User: My minibinder's target is a putative ester cyclase from Actinomycetes.

Target: MTMGNDPGALASAILKVYESGDIARVDDLISPDLIDHNQPLGTASGIDAVRVLVGAVKEGFSDTRIEEIFQGLTTDGWVVSQWRMTGVHTGDWFGTPATGRSVSFTGIDLWRAADGKMVEVRHAEDLLQLQAQLTA

Starting binder: MRELTTKESLKMHLARQVMRELGYSEEDAQELLRQVKSGELDAKEFERKLRELNAEFGRYLAQ

The predicted pose of the binder on its target:
């Protein structure tokens, strides 16, 4: 709530949600009307995809840590957040059974906030980097 | 045809990235999507396809 006027703090808090696996906190930070400009085809809503992904990270990995490498603000109001996730692959990850391998992969999110919640996102994650580590 | 669940859609998203890296066409990816949505592949068969793609990806990386 108090970080509603600080979109950078909201972006950092979202990374903490992924790190902790606390799906319930998603509703505090992200609008139910979130527009995900990179939403995978067939997903019902952007916020539901976030909830599913938070749960998937919690199920698939232990010792999850997420470092925010870089944060910036564009001139038209997007928060840019570059991050690195590390963890140990101890559960199912979208059909890949646990391998016990340590992983490290990066992503970049661009967020826009309104009324104390994130309302738009653009993003890219190096999922092939992750998948390569699970198959090595 | 049915709607995918959010989890199925995210699985499909990952599968499409792997398929593209392996040189599959967009038509191949759309056919997989169609098979899942039509029920031609049930959830168990879809998961088997994902495991096959992941195994192929592992062989590709070993080259």
């Amino acid at each position: 709530m108090t970080m509603g006027n600080d979109p950078g703090a909201l972006a950092s808090a979202i990374l903490k949600v992924y790190e902790s696996g606390d799906i319930a906190r998603v509703d505090d930070l992200i609008s139910p009307d979130l527009i995900d400009h990179n939403q995978p085809l067939g997903t019902a809503s952007g916020i539901d995809a976030v909830r599913v992904l938070v749960g998937a990270v919690k199920e698939g990995f232990s010792d999850t840590r997420i470092e925010e490498i870089f944060q910036g603000l564009t001139t038209d109001g997007w928060v840019v957040s570059q991050w690195r996730m590390t963890g140990v692959h101890t559960g199912d990850w979208f059909g890949t059974p646990a391998t016990g391998r340590s992983v490290s992969f990066t992503g970049i999110d661009l967020w826009r906030a309104a009324d104390g919640k994130m309302v738009e996102v653009r993003h890219a994650e190096d999922l092939l980097q992750l998948q390569a580590q699970l198959t090595a | 045809m049915r709607e995918l669940t959010t989890k199925e859609s995210l699985k499909m998203h990952l599968a499409r990235q792997v398929m593209r890296e392996l040189g599959y066409s967009e038509e191949d990816a759309q056919e997989l999507l169609r098979q899942v949505k039509s029920g031609e592949l049930d959830a168990k068969e879809f998961e088997r396809k994902l495991r096959e793609l992941n195994a192929e990806f592992g062989r590709y990386l070993a080259q």

Expert: All structures and binding effects discussed here are computed, not measured.

User: With M12F+Q17L, does the binder become less sticky toward the target?

Expert: No, it is predicted to become stickier, and this mutant becomes the template. In binder helix 1, Phe12 grazes target Leu41, whereas Met12 has no steady partner. Leu17 keeps Gln17's contact with target Leu127 but not Leu128, and binder Lys7 and Leu14 gain target Phe94. Greasier side chains plausibly suit the target's leucines, though neither substitution can take sole credit.

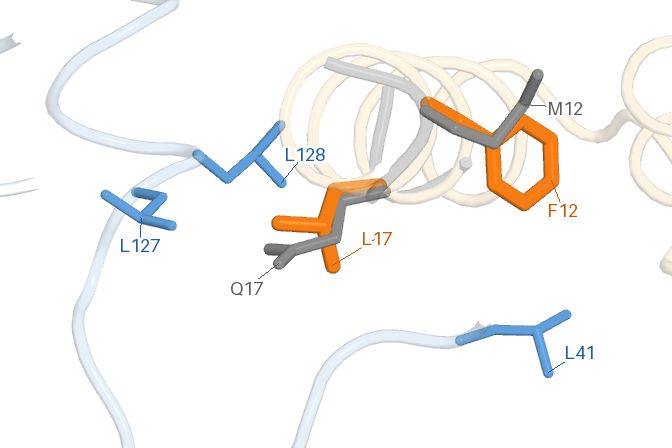
M12F and Q17L (old side chains gray, new orange) with target Leu41, Leu127 and Leu128 (blue). These views use one predicted model apiece and draw its polar contacts as dashes; the discussion ignores those that don't recur across predictions.

User: How should K11D+F12W be ranked against the template?

Expert: Far below it in predicted binding. In the template, Lys11 lies against target Phe94 and Phe12 brushes target Leu41. The mutant cannot be placed reliably, so there are no new contacts to explain the drop.

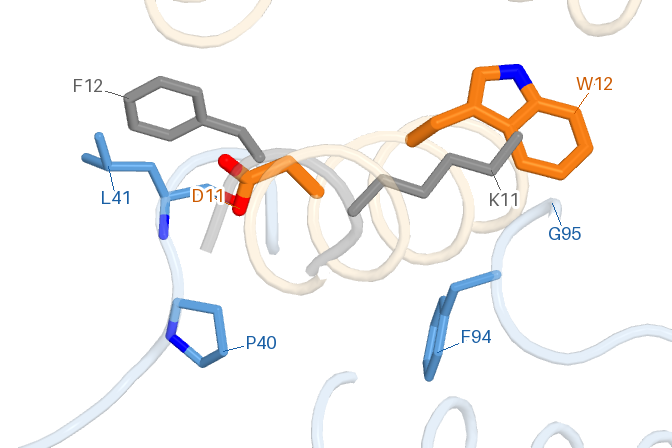
K11D and F12W with target Pro40, Leu41, Phe94 and Gly95.

User: Should L17Q+E47Q be avoided?

Expert: Yes, predicted binding drops. The restored Gln17 meets target Leu128 instead of Leu127, while Gln47 in helix 3, like Glu47, only skims the target. Binder Leu10 loses target Pro40, and binder Leu14 loses target Phe94. This fits a preference for leucine at position 17 without isolating it.

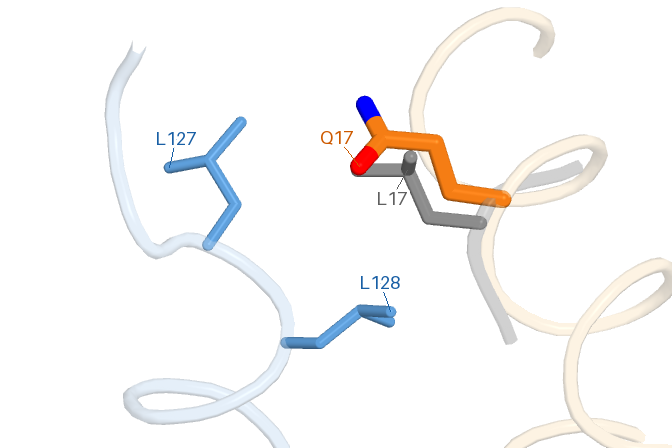
L17Q with target Leu127 and Leu128.

User: True or false: E21R+F57M makes a weaker binder.

Expert: True, it is predicted to be much weaker. Arg21 in helix 1 still touches target Leu128, and Met57 in helix 3 still touches target Leu128, Gln131 and Ala132. The unchanged partners leave the loss unexplained, though the reversed charge or missing ring could matter.

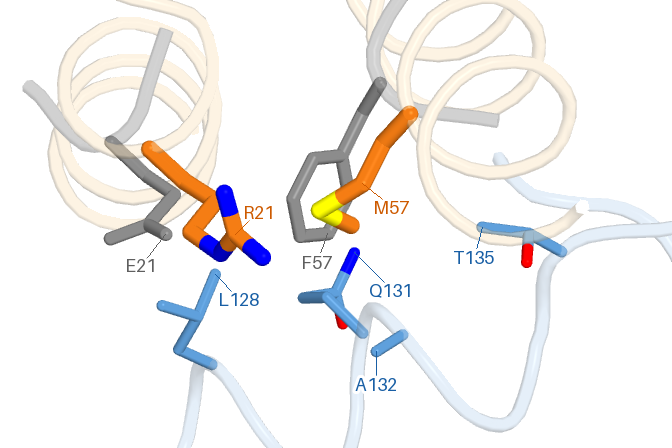
E21R and F57M with target Leu128, Gln131, Ala132 and Thr135.

User: Should K7E+L14I go into the affinity-maturation round?

Expert: Yes, it boosts modelled binding and becomes the template. In helix 1, Glu7 keeps target Phe94 but gives up Lys7's contact with target Val52 and salt bridge to Glu59. Ile14 keeps target Phe94 and trades Leu127 for Gln131. Binder Ser9 gains a hydrogen bond to target Leu41's backbone, while binder Leu17 loses target Leu127. The helix may sit better, through either substitution or both.

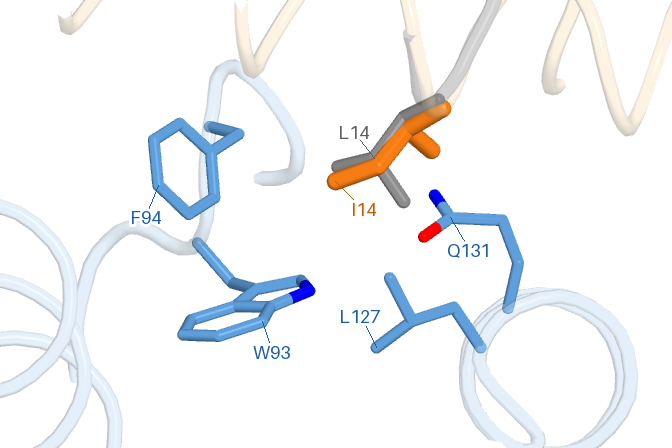
L14I with target Trp93, Phe94, Leu127 and Gln131.

User: I only have budget for mutants that improve binding. Does L50K+F57Y qualify?

Expert: It doesn't; predicted binding falls sharply. In helix 3, Leu50 grazes target Phe94, whereas Lys50 hydrogen-bonds to its backbone. Tyr57 keeps Phe57's partners, and binder Asn54 loses its hydrogen bond to target Thr96. Adding polar groups beside greasy target residues may cost more than the new bond repays.

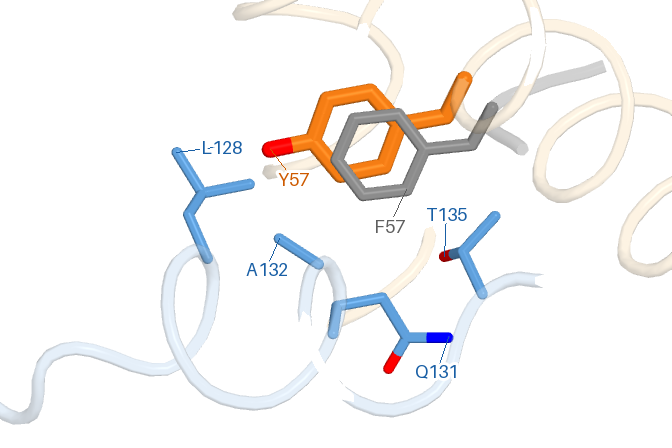
F57Y with target Leu128, Gln131, Ala132 and Thr135.

User: Does F12D make the binder less sticky?

Expert: Yes, far less sticky, by prediction. Phe12 only brushes target Leu41, yet with Asp12 no dependable binding arrangement emerges. A carboxylate probably suits that leucine poorly, and aspartate may also destabilize the helix.

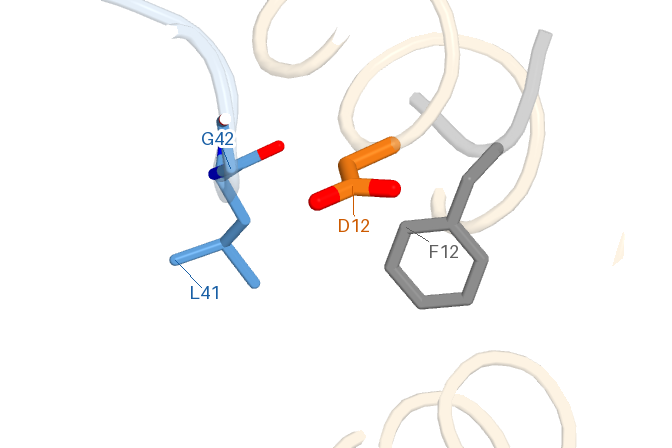
F12D laid onto the template's pose, with target Leu41 and Gly42.

User: Where does N54Y rank against the template?

Expert: Above it in predicted binding, so it becomes the template. Asn54 in helix 3 hydrogen-bonds to target Thr96 and Gln131 and touches Thr135, whereas Tyr54 simply rests against target Gln131. The contacts alone don't explain the gain; perhaps a ring covering the surface is worth more than hydrogen bonds that compete with water.

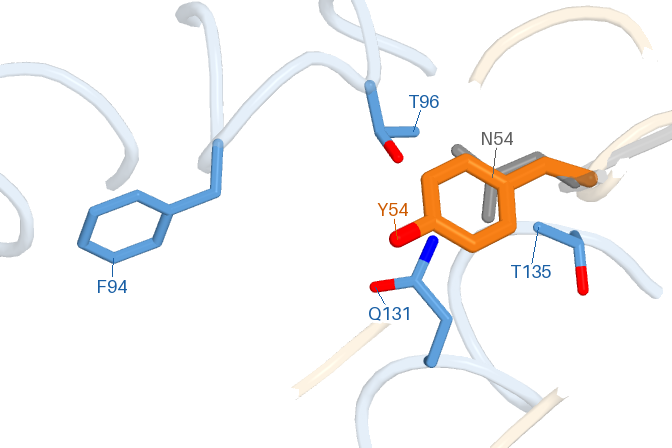
N54Y with target Phe94, Thr96, Gln131 and Thr135.

User: Should I avoid L4T+K11I?

Expert: Yes, computed binding drops steeply. The template's Leu4, in a loop, skims target Gly42 and Thr43, and its Lys11 leans on target Phe94. The mutant's placement is too uncertain to yield contacts. Lys11 may matter, since both mutants replacing it fare badly, but each carries another substitution.

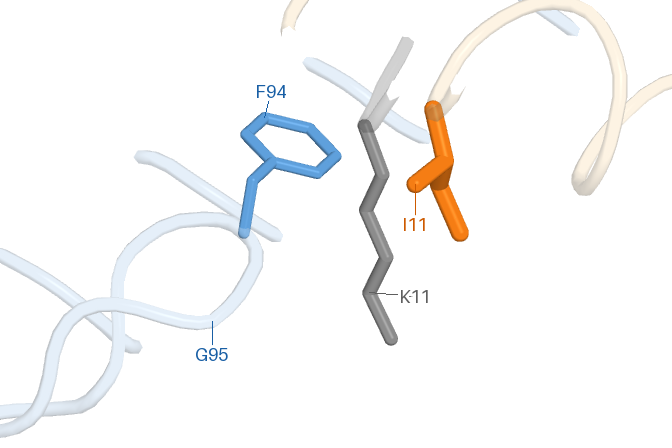
K11I laid onto the template's pose, with target Phe94 and Gly95.

User: True or false: F57W weakens binding.

Expert: True, the binder is predicted to become weaker. Trp57 meets the same target residues as Phe57: Leu128, Gln131, Ala132 and Thr135. That offers no explanation, but the larger ring may fit this target helix less snugly.

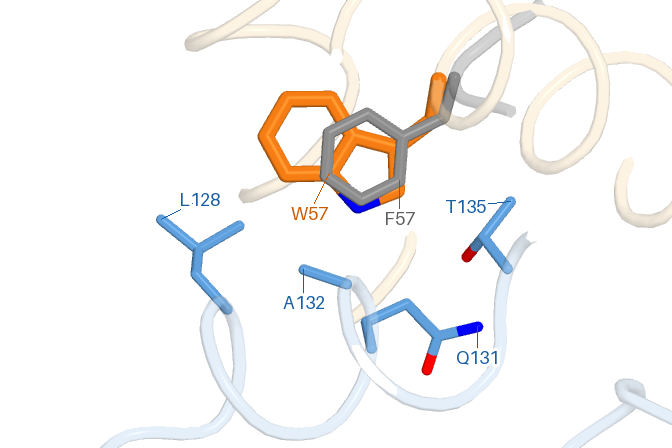
F57W with target Leu128, Gln131, Ala132 and Thr135.

User: Does S9F+I14M belong in the affinity-maturation round?

Expert: No, it is expected to undermine binding severely. Phe9 cannot make Ser9's hydrogen bond to target Leu41's backbone and finds no lasting partner. Met14 keeps target Gln131 but swaps Phe94 for Leu127, and binder Tyr54 gains target Thr135. Losing either the hydrogen bond or the aromatic contact could be responsible.

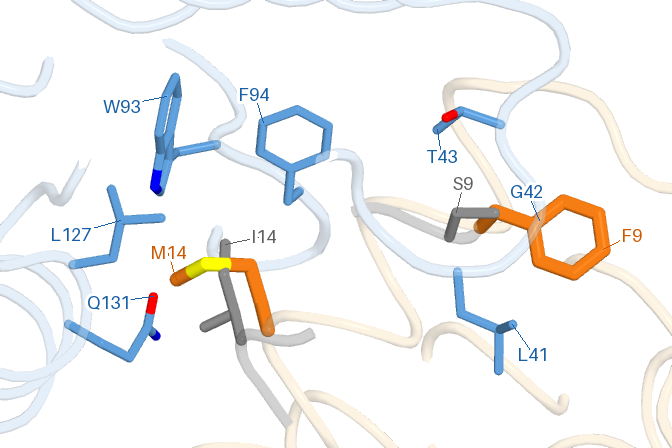
S9F and I14M with target Leu41, Gly42, Phe94, Leu127 and Gln131.

User: Does E47L+F57T qualify for my improvements-only budget?

Expert: It doesn't; predicted binding goes far down, with no credible complex. In the template, Glu47 hardly reaches target Gly95, while Phe57 covers the target helix from Leu128 to Thr135. Shrinking that ring to threonine seems the likelier cause, though the pair cannot establish it.

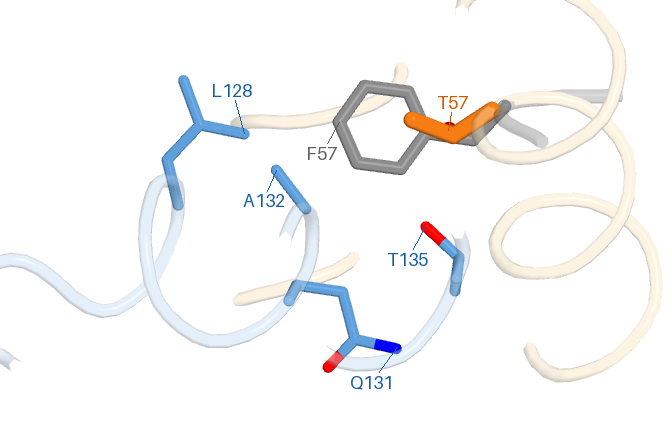
F57T laid onto the template's pose, with target Leu128, Gln131, Ala132 and Thr135.

User: With I14Y, is the binder less sticky?

Expert: Yes, it is modelled as much less sticky. Tyr14 keeps Ile14's target partners, Phe94 and Gln131, adds Trp93 and Leu127, and hydrogen-bonds to target Trp93, Gln131 and the Leu127 backbone. However, binder Glu7 loses target Phe94, and binder Phe57 loses target Leu128. The bulky ring may win its contacts by displacing other parts of the interface.

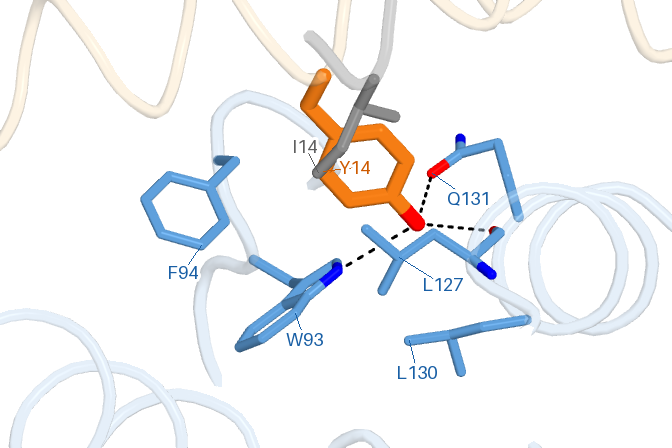
I14Y with target Trp93, Phe94, Leu127, Leu130 and Gln131.

User: How does L17F rank against the template?

Expert: Far below it in computed binding. Leu17 sits against target Leu127 and Leu128 in the current template, but the mutant shifts position and Phe17 meets target Ala56 instead. The ring may not fit where leucine does.

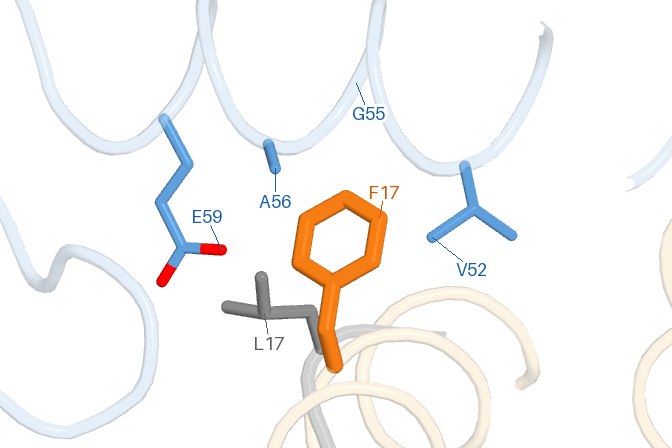
L17F with target Val52, Gly55, Ala56 and Glu59, the old binder laid onto the new pose.

User: Is L4A+F12D one to avoid?

Expert: Yes, predicted binding plunges. The template's Leu4 grazes target Gly42 and Thr43, and its Phe12 now rests on target Leu41, but the mutant has no trustworthy placement. F12D alone does similar harm in an earlier template, so it may suffice here.

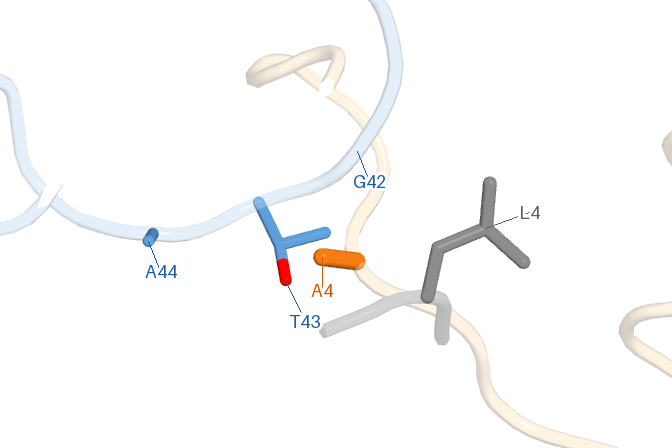
L4A laid onto the template's pose, with target Gly42, Thr43 and Ala44.

User: True or false: T6Y+G58N gives a weaker binder.

Expert: True, modelled binding weakens. In helix 1, Tyr6 keeps Thr6's target partners Ala49 and Val52, drops Ala44, and takes up Pro40 and Leu53, both of which binder Leu10 loses. In helix 3, Asn58 presses on target Thr135, which Gly58 scarcely reaches. Tyr6 may crowd out Leu10, though Asn58 could contribute.

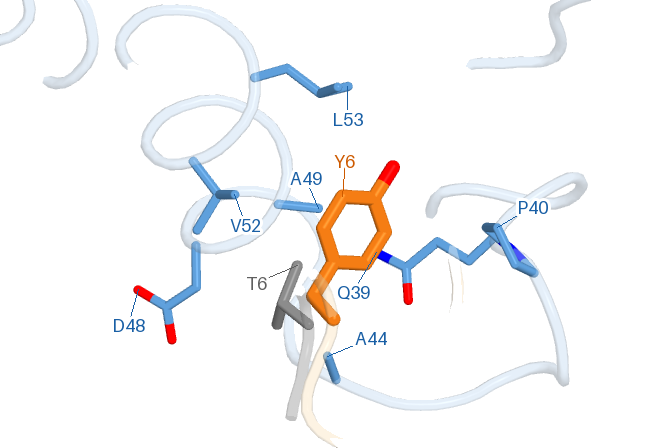
T6Y with target Pro40, Ala44, Ala49, Val52 and Leu53.

User: Which design is best overall?

Expert: The one carrying K7E+M12F+L14I+Q17L+N54Y, which has a confidently modelled interface and is predicted to bind far better than the start.

Final binder: MRELTTEESLKFHIARLVMRELGYSEEDAQELLRQVKSGELDAKEFERKLRELYAEFGRYLAQ

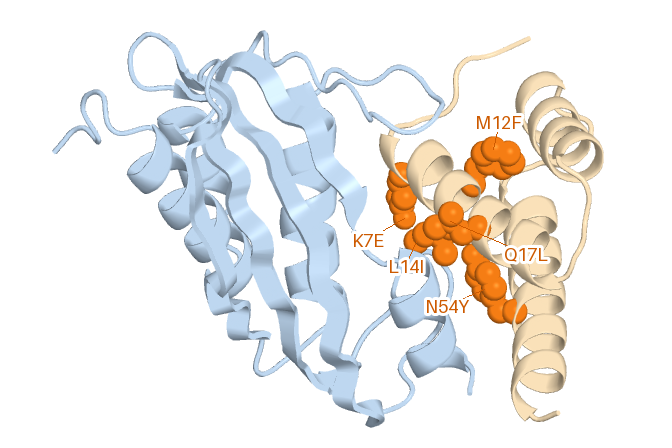
The final complex, with the target pale blue, the binder pale orange and side chains that differ from the start as orange spheres.

User: What does this target want from a binder?

Expert: The predictions favor a largely hydrophobic face with closely fitted side chains. On binder helix 1, that means Leu10 against target Pro40, Leu53 and Phe94, Phe12 against target Leu41, Ile14 against target Phe94 and Gln131, and Leu17 against target Leu127 and Leu128. The binder's small, polar Ser9 bonds to the target backbone, while its Glu7 and Lys11 lean on target Phe94. On helix 3, they favor aromatics: Tyr54 on target Gln131, and Phe57 along the target helix from Leu128 to Thr135.

They disfavor aspartate at binder position 12 and bulkier side chains in the form of Tyr14, Phe17 or Trp57. Replacing binder Thr6, Ser9 or Lys11, or making other swaps at 57, also looks risky, though that evidence comes only from paired substitutions. Fit appears to matter more to predicted binding than extra contacts or hydrogen bonds.